# Minibinder interface review: Pasteurellaceae guanylate kinase

Target, guanylate kinase from Pasteurellaceae (possibly a single domain): MKTIFILPPSREELKKRLVGRGQDSEETIAKRMAEAKSEISHYSEFDYVIVNDDFQQALSELKAILTAERLKLASQEIRHKALIEQLLAK

Starting minibinder, 88 residues: MSDSERRRLAFLAMSEGGPQRIEFDFDSKSDELIEKILTFALYADENALDEPERIVESLTDEEFDLLFAAFGAALRDRYAEALREYRQ

The two are predicted to dock like this:
Amino acid sequence: MKTIFILPPSREELKKRLVGRGQDSEETIAKRMAEAKSEISHYSEFDYVIVNDDFQQALSELKAILTAERLKLASQEIRHKALIEQLLAK
Amino acid sequence: MSDSERRRLAFLAMSEGGPQRIEFDFDSKSDELIEKILTFALYADENALDEPERIVESLTDEEFDLLFAAFGAALRDRYAEALREYRQ
């Protein structure tokens, strides 16, 4: 099991994304900002962190994590067991 | 509650915008499903309008459950809130 935390690129963008299209009061928005800050304070507990500024760059980074995790020995031994057995056979 | 209503409530909980947390086992899912989960997470963070819903509509019930499970504890709190509002 691996964990990934996705961050907005700035405080201004975080607020914009939390407001969205809602008609929320300033008080509600402030509460959501505080909740987001609390979530972000746990960033160091995650295996990976990426910043979602440019969507395609962020997606490429997430795909790189996927590729790297699948290349780990434990995963590749399972995935290629038959090949490894074949190469080691007499 | 029907599977369709459950999926709708879970979708609403996931689509509020802001930081996203993904937790999953990369070995238990197809590459296609993983890409959909990652794409969904980016759109959810951006609070995108239609793209998250289109992704969810493309999923089987089993794939949706895997996507929902990947978003962890923060999603459970939002889902519980959406469920309370639905009952009203």

The site combines an exposed strand of the target, Lys2 to Ile6, with a neighboring helical face carrying Phe55, Leu59, Leu62 and Leu66. Target Arg17 and Asn52 lie at one end, and Arg70 at the other. The binder pairs its own strand with the target's and lays its second helix along the helical face.

All structures and effects described here are predictions from a structural model, plausible but untested. Each design is compared with its parent, the best design up to that point.

## The paired strand and the second helix

Design 1 is E23S/E46Q. Binder Glu23 rests on target Thr3, and binder Glu46 hydrogen-bonds to target Asn52. Predicted affinity increases, and this design becomes the parent. Gln46 keeps the hydrogen bond, Ser23 only grazes the target strand, and binder Asp27 gains a salt bridge to target Lys72. Shedding negative charge may help, though the changes cannot be separated.

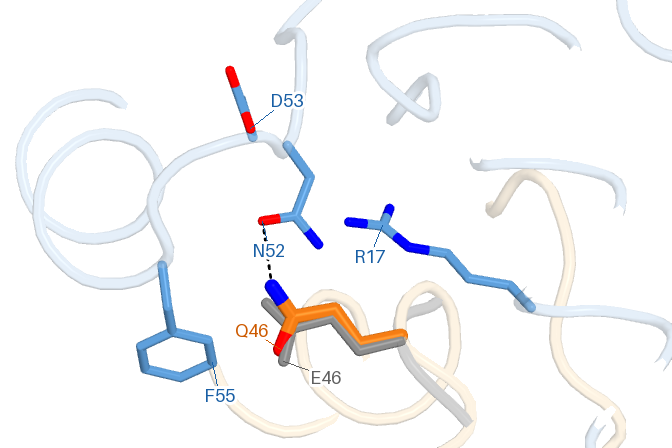
E46Q near target Arg17, Asn52, Asp53 and Phe55, with the old side chain gray, the new one orange and target residues blue. Each close-up shows one of several predicted models, with close polar atoms joined by dashes; the text follows the consensus of the predictions, so the two can differ.

Design 2 is D25S/T39S/L42M/D45E. Binder Asp25 and Thr39 make only light contact. Leu42 nestles among target Ile6, Asn52, Phe55, Ala58, Leu59 and Leu62, while Asp45 forms a salt bridge with target Arg17. The design scores below the parent. Glu45 keeps the bridge, but Met42 no longer lies against Ile6 or Asn52, and binder Gln46 loses its hydrogen bond. A looser fit around Asn52 is a plausible cause.

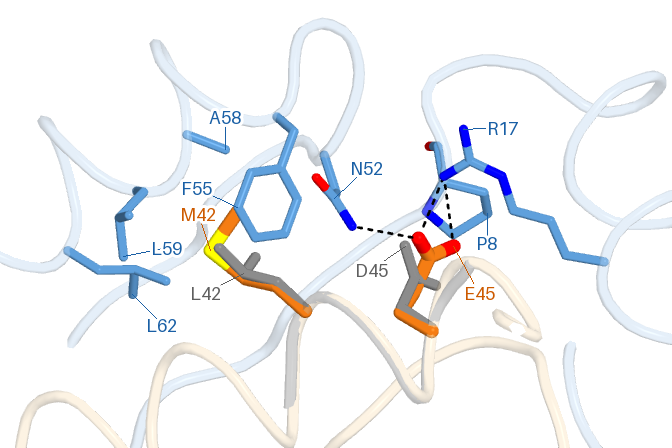
L42M and D45E with target Arg17, Asn52, Phe55, Leu59 and Leu62.

Design 3 is E16K/R21L/F26Y/Y43R. Binder Glu16 has no steady contact, Arg21 lies on target Phe5 and Phe46, Phe26 sits among target Lys2, Ile65, Leu66 and Glu69, and Tyr43 covers target Phe55. Predicted affinity is lower. Arg43 still reaches Phe55, but Leu21 leaves Phe5 and Tyr26 merely brushes target Arg70. Either loss of packing could contribute.

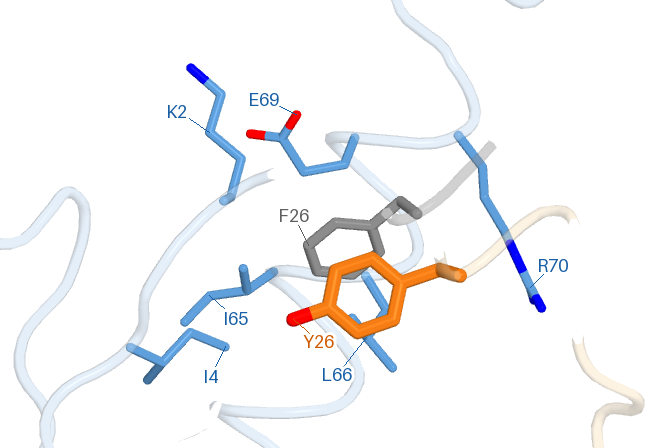
F26Y beside target Lys2, Ile65, Leu66, Glu69 and Arg70.

Design 4 is S23R/L42E/N47W/R78Y. Besides the enclosed Leu42, it replaces binder Asn47, which hydrogen-bonds to target Arg17 and Arg21, and the lightly engaged Ser23 and Arg78. Predicted affinity falls sharply, and the model cannot place the binder reliably. The leading suspect is Glu42, since burying a carboxylate among hydrophobic side chains costs it its water.

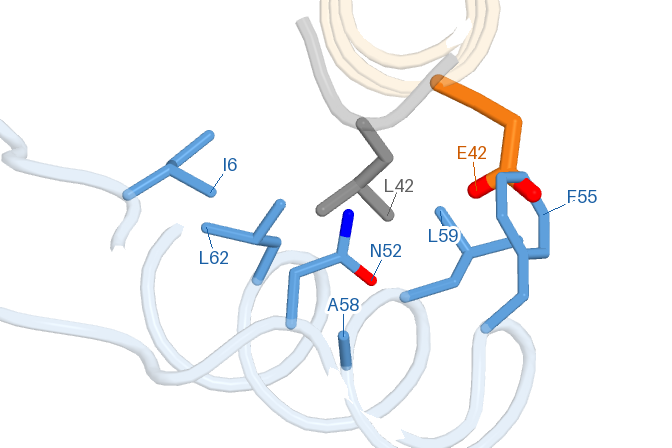
L42E, overlaid on the parent's pose, among target Ile6, Phe55, Leu59 and Leu62.

Design 5 is K29R/L38N. Binder Lys29 hydrogen-bonds through its backbone to target Arg70, and Leu38 rests against target Leu62. It scores far below the parent, with no dependable binding mode. Arginine retains lysine's charge and backbone, so the likelier culprit is Asn38, a short polar residue facing a leucine.

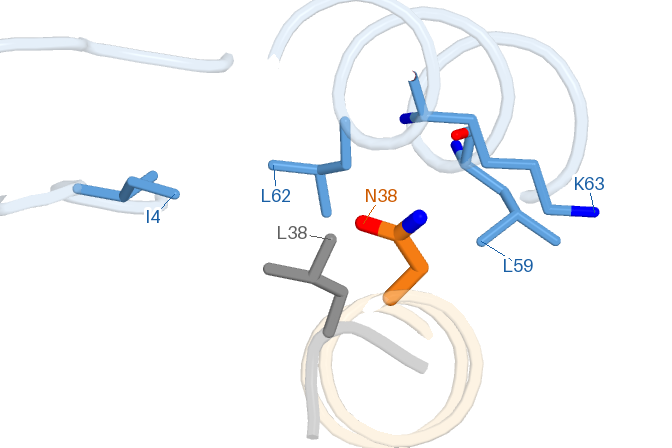
L38N, overlaid on the parent's pose, near target Ile4, Leu59, Leu62 and Lys63.

## The loops flanking the binder's strand

Design 6 is G17T/P19K. Binder Gly17 skims target Leu18, and Pro19 tucks against target Phe5, Ala36 and Ile40. This design is predicted to bind more weakly. Neither new residue holds a steady contact, which suggests a cost to leaving that hydrophobic patch uncovered. Replacing glycine may also constrain the loop.

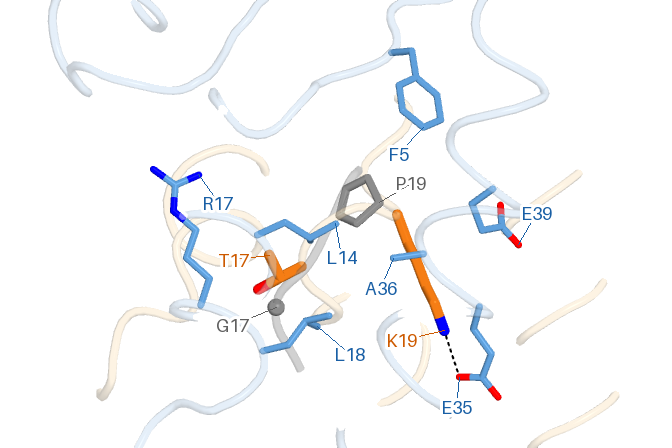
P19K and G17T near target Phe5, Leu18, Ala36 and Glu39.

Design 7 is P19G/L42Y/D45L/R78Q. It replaces binder Pro19 on the Phe5 patch, Leu42 in its pocket, Asp45 beside target Arg17 and Asn52, and the peripheral Arg78. Predicted affinity drops steeply, and the binder's placement becomes uncertain. Several causes are possible: glycine offers no side chain, tyrosine may overfill the pocket, and leucine cannot replace aspartate's polar bonds.

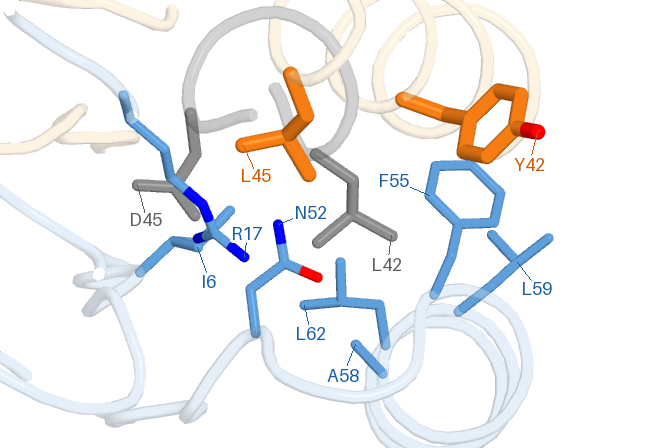
L42Y and D45L, overlaid on the parent's pose, with target Ile6, Arg17, Asn52 and Phe55.

Design 8 is L12V/F26K/N47T. Binder Leu12 has no steady contact, Phe26 lies on target Lys2 and Leu66, and Asn47 bonds to target Arg17 and Arg21. Predicted affinity is much lower, and no convincing complex emerges. Lys26 would bring positive charge near target Lys2 and Arg70, while Thr47 might not reach asparagine's partners.

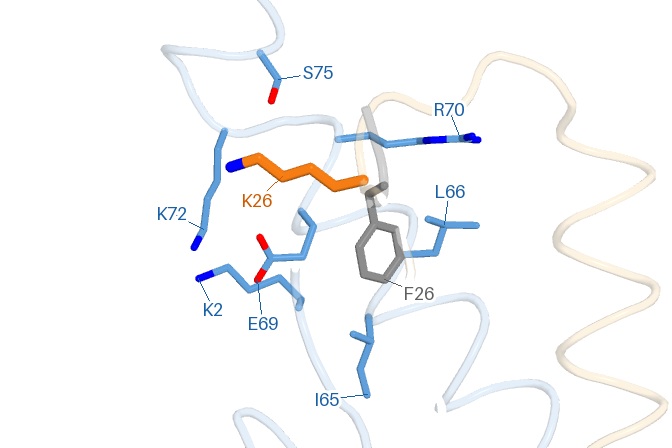
F26K with target Lys2, Leu66, Glu69, Arg70 and Lys72.

Design 9 is P19L/R21W/F26N/Y43L. Binder Pro19 and Arg21 both touch target Phe5, Phe26 touches target Leu66, and Tyr43 touches target Phe55. Predicted affinity decreases. Trp21 and Leu43 keep their predecessors' partners, and Asn26 shifts to target Arg70 and Ser75. Leu19 leaves the Phe5 patch and only grazes target Ile6, so a hydrophobic residue at 19 apparently does not guarantee coverage.

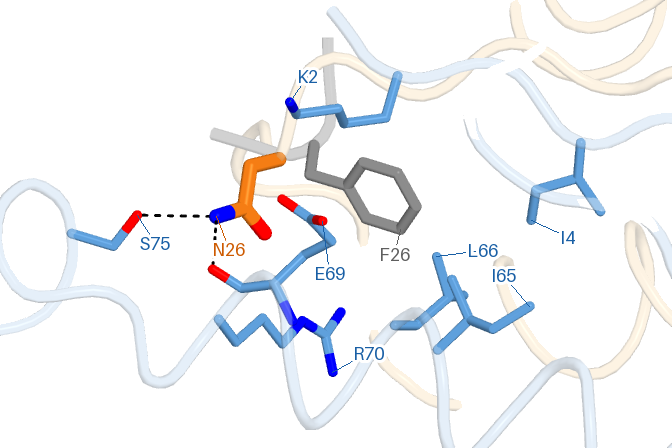
F26N near target Lys2, Leu66, Arg70 and Ser75.

Design 10 is F26E/D27A/I34V. Binder Phe26 and Ile34 both lie against target Leu66, and Asp27 bonds to target Lys72 and Ser75. Predicted affinity is essentially unchanged, and the parent stays. Glu26 leans on target Arg70, Ala27 disengages and Val34 touches only lightly. Binder Phe24 now reaches Leu66, perhaps compensating, and an acid may suit this basic corner. The Phe26 ring therefore seems dispensable in some settings.

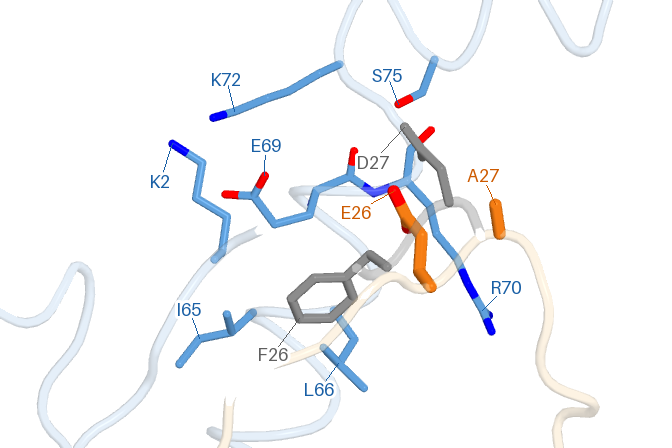
F26E and D27A with target Lys2, Leu66, Arg70, Lys72 and Ser75.

Design 11 is S23Y/F26A/Q46Y/R78Q. Binder Ser23 and Arg78 are marginal contacts, Phe26 lies on target Lys2 and Leu66, and Gln46 hydrogen-bonds to target Asn52. It is predicted to bind far more weakly. Both tyrosines make new contacts, with Tyr46 bonding to the backbone of target Asp53 and Phe55. Ala26 retains only its backbone bond to target Arg70. That lost packing may contribute, but given design 10, the contacts do not explain so large a drop.

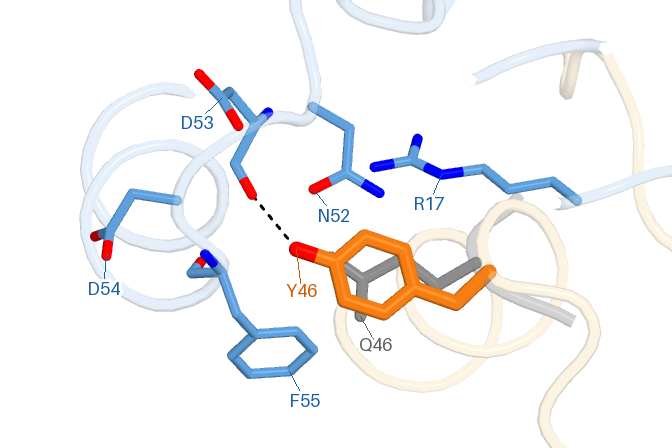
Q46Y beside target Arg17, Asn52, Asp53 and Phe55.

## The hydrophobic surfaces around target Phe5 and Leu62

Design 12 is K29R/I34G/L38V/L42P. Binder Lys29 bonds through its backbone to target Arg70, while Ile34, Leu38 and Leu42 form a ridge along target Leu66, Leu62 and Phe55. Predicted affinity decreases greatly, leaving no trustworthy pose. The ridge loses bulk, and glycine and proline probably destabilize the helix that carries it.

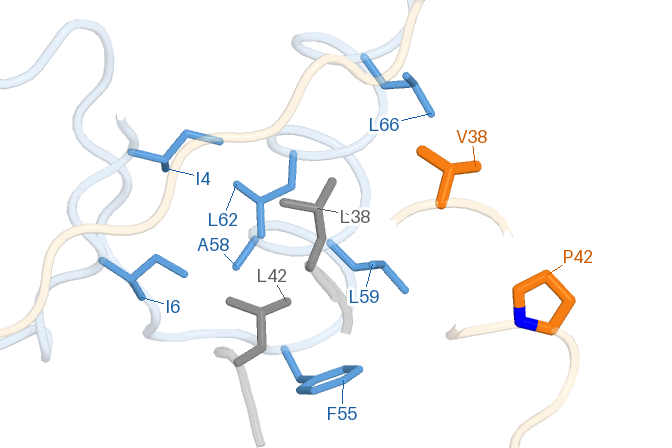
L42P and L38V, overlaid on the parent's pose, facing target Phe55, Leu59, Leu62 and Leu66.

Design 13 is R21V/Y43F. Binder Arg21 lies across target Phe5 and Phe46, and Tyr43 rests on target Phe55. The pair scores below the parent. Both replacements keep these partners, so their contacts offer no explanation. Elsewhere, binder Asp27 loses its bridge to target Lys72 and Asp31 leaves target Leu66.

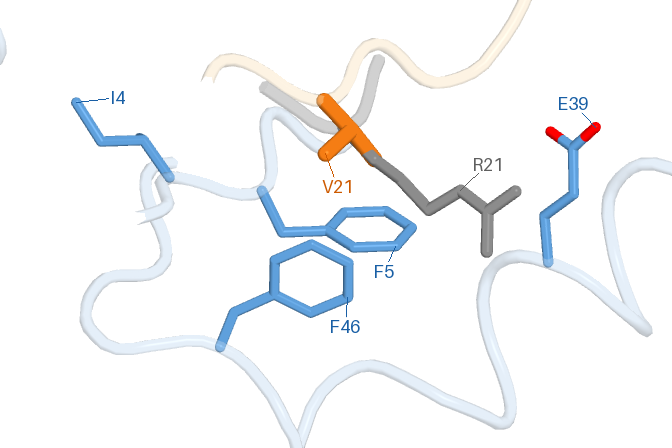
R21V with target Ile4, Phe5, Glu39 and Phe46.

Design 14 is P19M/Q20M/I22L/F24L. Binder Pro19 covers the Phe5 patch, while Gln20, Ile22 and Phe24 pair backbone to backbone with target Ile6, Ile4 and Lys2. Predicted affinity is higher, and all four changes carry forward. The pairing survives, Met19 covers the patch and extends to target Glu39, and binder Arg21 gains a salt bridge to Glu39. Methionine's flexible, nonpolar chain may fit this surface well, though no single change can take the credit.

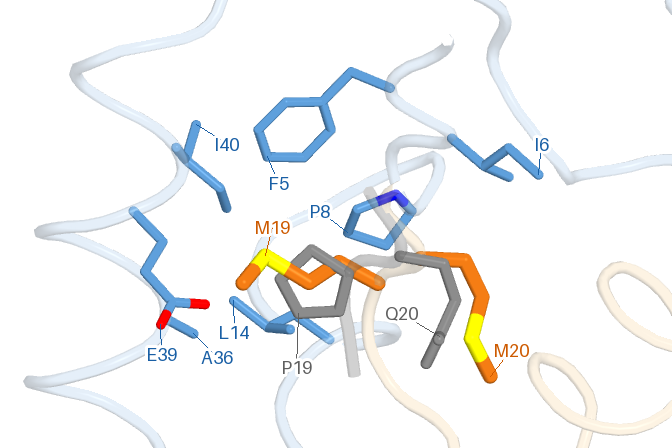
P19M and Q20M near target Phe5, Ile6, Ala36, Glu39 and Ile40.

Design 15 is S15V/L38M/A73G. Binder Ser15 and Ala73 have no steady contacts, and Leu38 lies against target Leu62. This design is predicted to bind more tightly and becomes the parent. Met38 stays on Leu62, Val15 brushes target Arg21 and Gly73 remains disengaged. The contacts say little about the gain, but methionine keeps the nonpolar reach that asparagine and valine lack at 38.

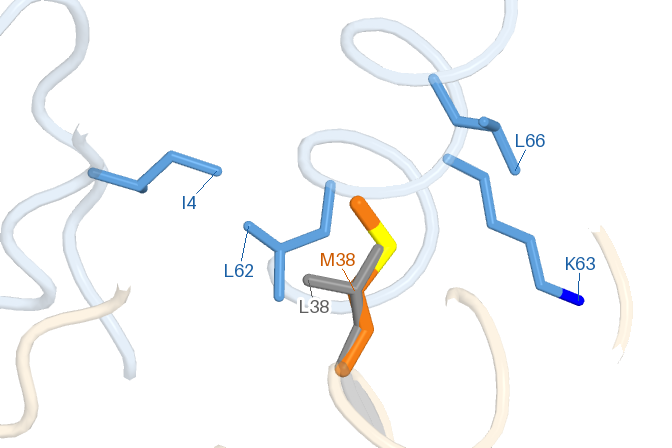
L38M facing target Ile4, Leu62, Lys63 and Leu66.

## The polar cluster at target Arg17 and Asn52

Design 16 is L12E/D45Q. Binder Leu12 makes no steady contact, and Asp45 has a salt bridge to target Arg17 and a hydrogen bond to target Asn52. It scores about level with the parent and is not carried forward. Gln45 hydrogen-bonds to both residues and to the backbone of target Ile6, which may offset the lost charge pair. Glu12 stays clear of the target, and binder Met20 takes over the Phe5 patch from Met19.

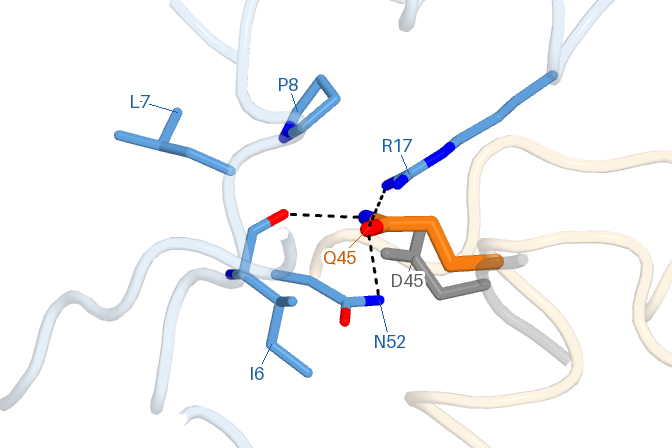
D45Q with target Ile6, Pro8, Arg17 and Asn52.

Design 17 is R21Q/D45Q. Binder Arg21 lies on target Phe5 and Phe46 and bridges to target Glu39, while Asp45 bridges to target Arg17. Predicted affinity increases, making this the new parent. Gln21 keeps both aromatic partners. Gln45 repeats the bonds of design 16 and adds one from its backbone to target Arg21, and binder Met20 again covers the Phe5 patch. Neither salt bridge appears necessary. Since both designs contain D45Q, either R21Q supplies the gain or L12E masks it in design 16.

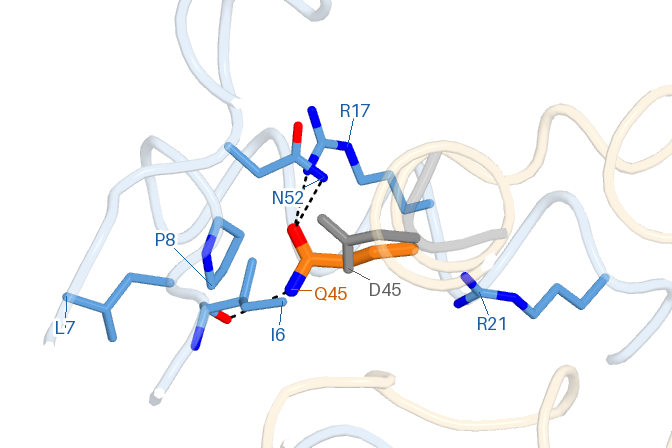
D45Q among target Ile6, Arg17, Arg21 and Asn52.

## The rim at target Lys63 and Arg21

Design 18 is V15L/M19Q/I34V/E35P. Binder Val15 bonds through its backbone to target Arg21, Met19 grazes target Ile6, Ile34 lies on target Leu66, and Glu35 rests against target Lys63. The design scores far below the parent, which stays. Leu15 and Gln19 disengage, while Val34 and Pro35 both sit on Leu66. Proline lacks a backbone hydrogen-bond donor and may distort the second helix.

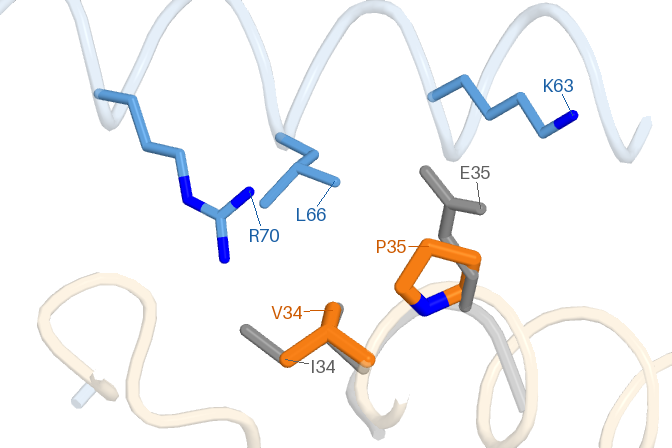
I34V and E35P near target Lys63, Leu66 and Arg70.

Design 19 is E16K/E35Q. Binder Glu16 lightly touches target Leu18, Arg21 and Arg32, and binder Glu35 lies against target Lys63. Predicted affinity decreases, so neither change is kept. Lys16 has no steady contact, Gln35 moves to target Leu66, and binder Val15 loses its bond to target Arg21. Both changes remove an acid beside basic target residues, so poorer charge matching is the likely reason.

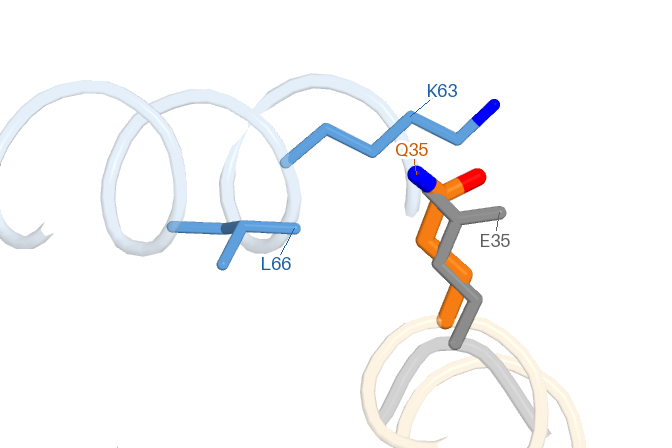
E35Q beside target Lys63 and Leu66.

## The assembled interface

Design 17 is the best overall and is predicted to bind far more tightly than the start, with a confidently modelled interface. It carries S15V/P19M/Q20M/R21Q/I22L/E23S/F24L/L38M/D45Q/E46Q/A73G.

Its sequence: MSDSERRRLAFLAMVEGGMMQLSLDFDSKSDELIEKIMTFALYAQQNALDEPERIVESLTDEEFDLLFAAFGGALRDRYAEALREYRQ

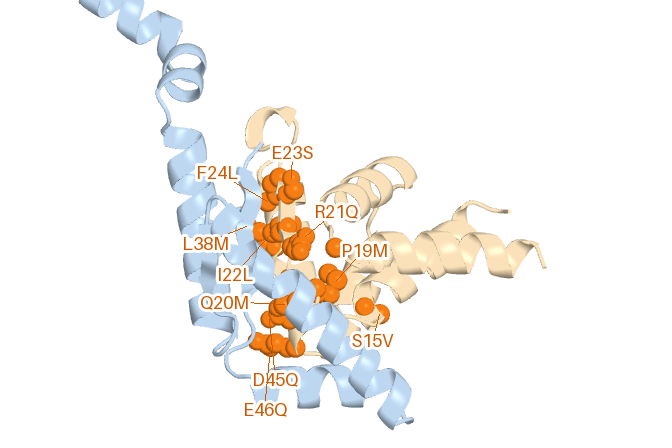
The whole complex of design 17, with the target pale blue, the binder pale orange and side chains that differ from the start as orange spheres.

## What this target wants from a binder

The predictions favor backbone pairing between binder positions 20, 22 and 24 and target Ile6, Ile4 and Lys2. Next to it, the target's Phe5, Ala36 and Ile40 patch wants a nonpolar cover, supplied by Met20 in the best design. Binder position 21 does well with glutamine across target Phe5 and Phe46; designs with leucine, valine or tryptophan there score lower.

Along the second helix, the model favors a hydrophobic ridge: binder Ile34 on target Leu66, methionine or leucine at 38 on target Leu62, Leu42 in the pocket by target Phe55, and Tyr43 over that ring. Every design that replaces Leu42 or Tyr43 scores lower, although each carries other changes too.

The ends of the site favor polar matching. Glutamines at binder 45 and 46 hydrogen-bond around target Asn52, with binder Asn47 beside target Arg17 and Arg21. Acids at binder 16 and 35 appear to suit their basic neighbors. Binder Phe26 fits near target Leu66, although glutamate is tolerated there alongside D27A/I34V.

The predictions argue against charged, short polar or oversized residues within the ridge, proline or glycine in the second helix, and added lysines facing the basic rims. Extra contacts or salt bridges alone are a poor guide to predicted affinity.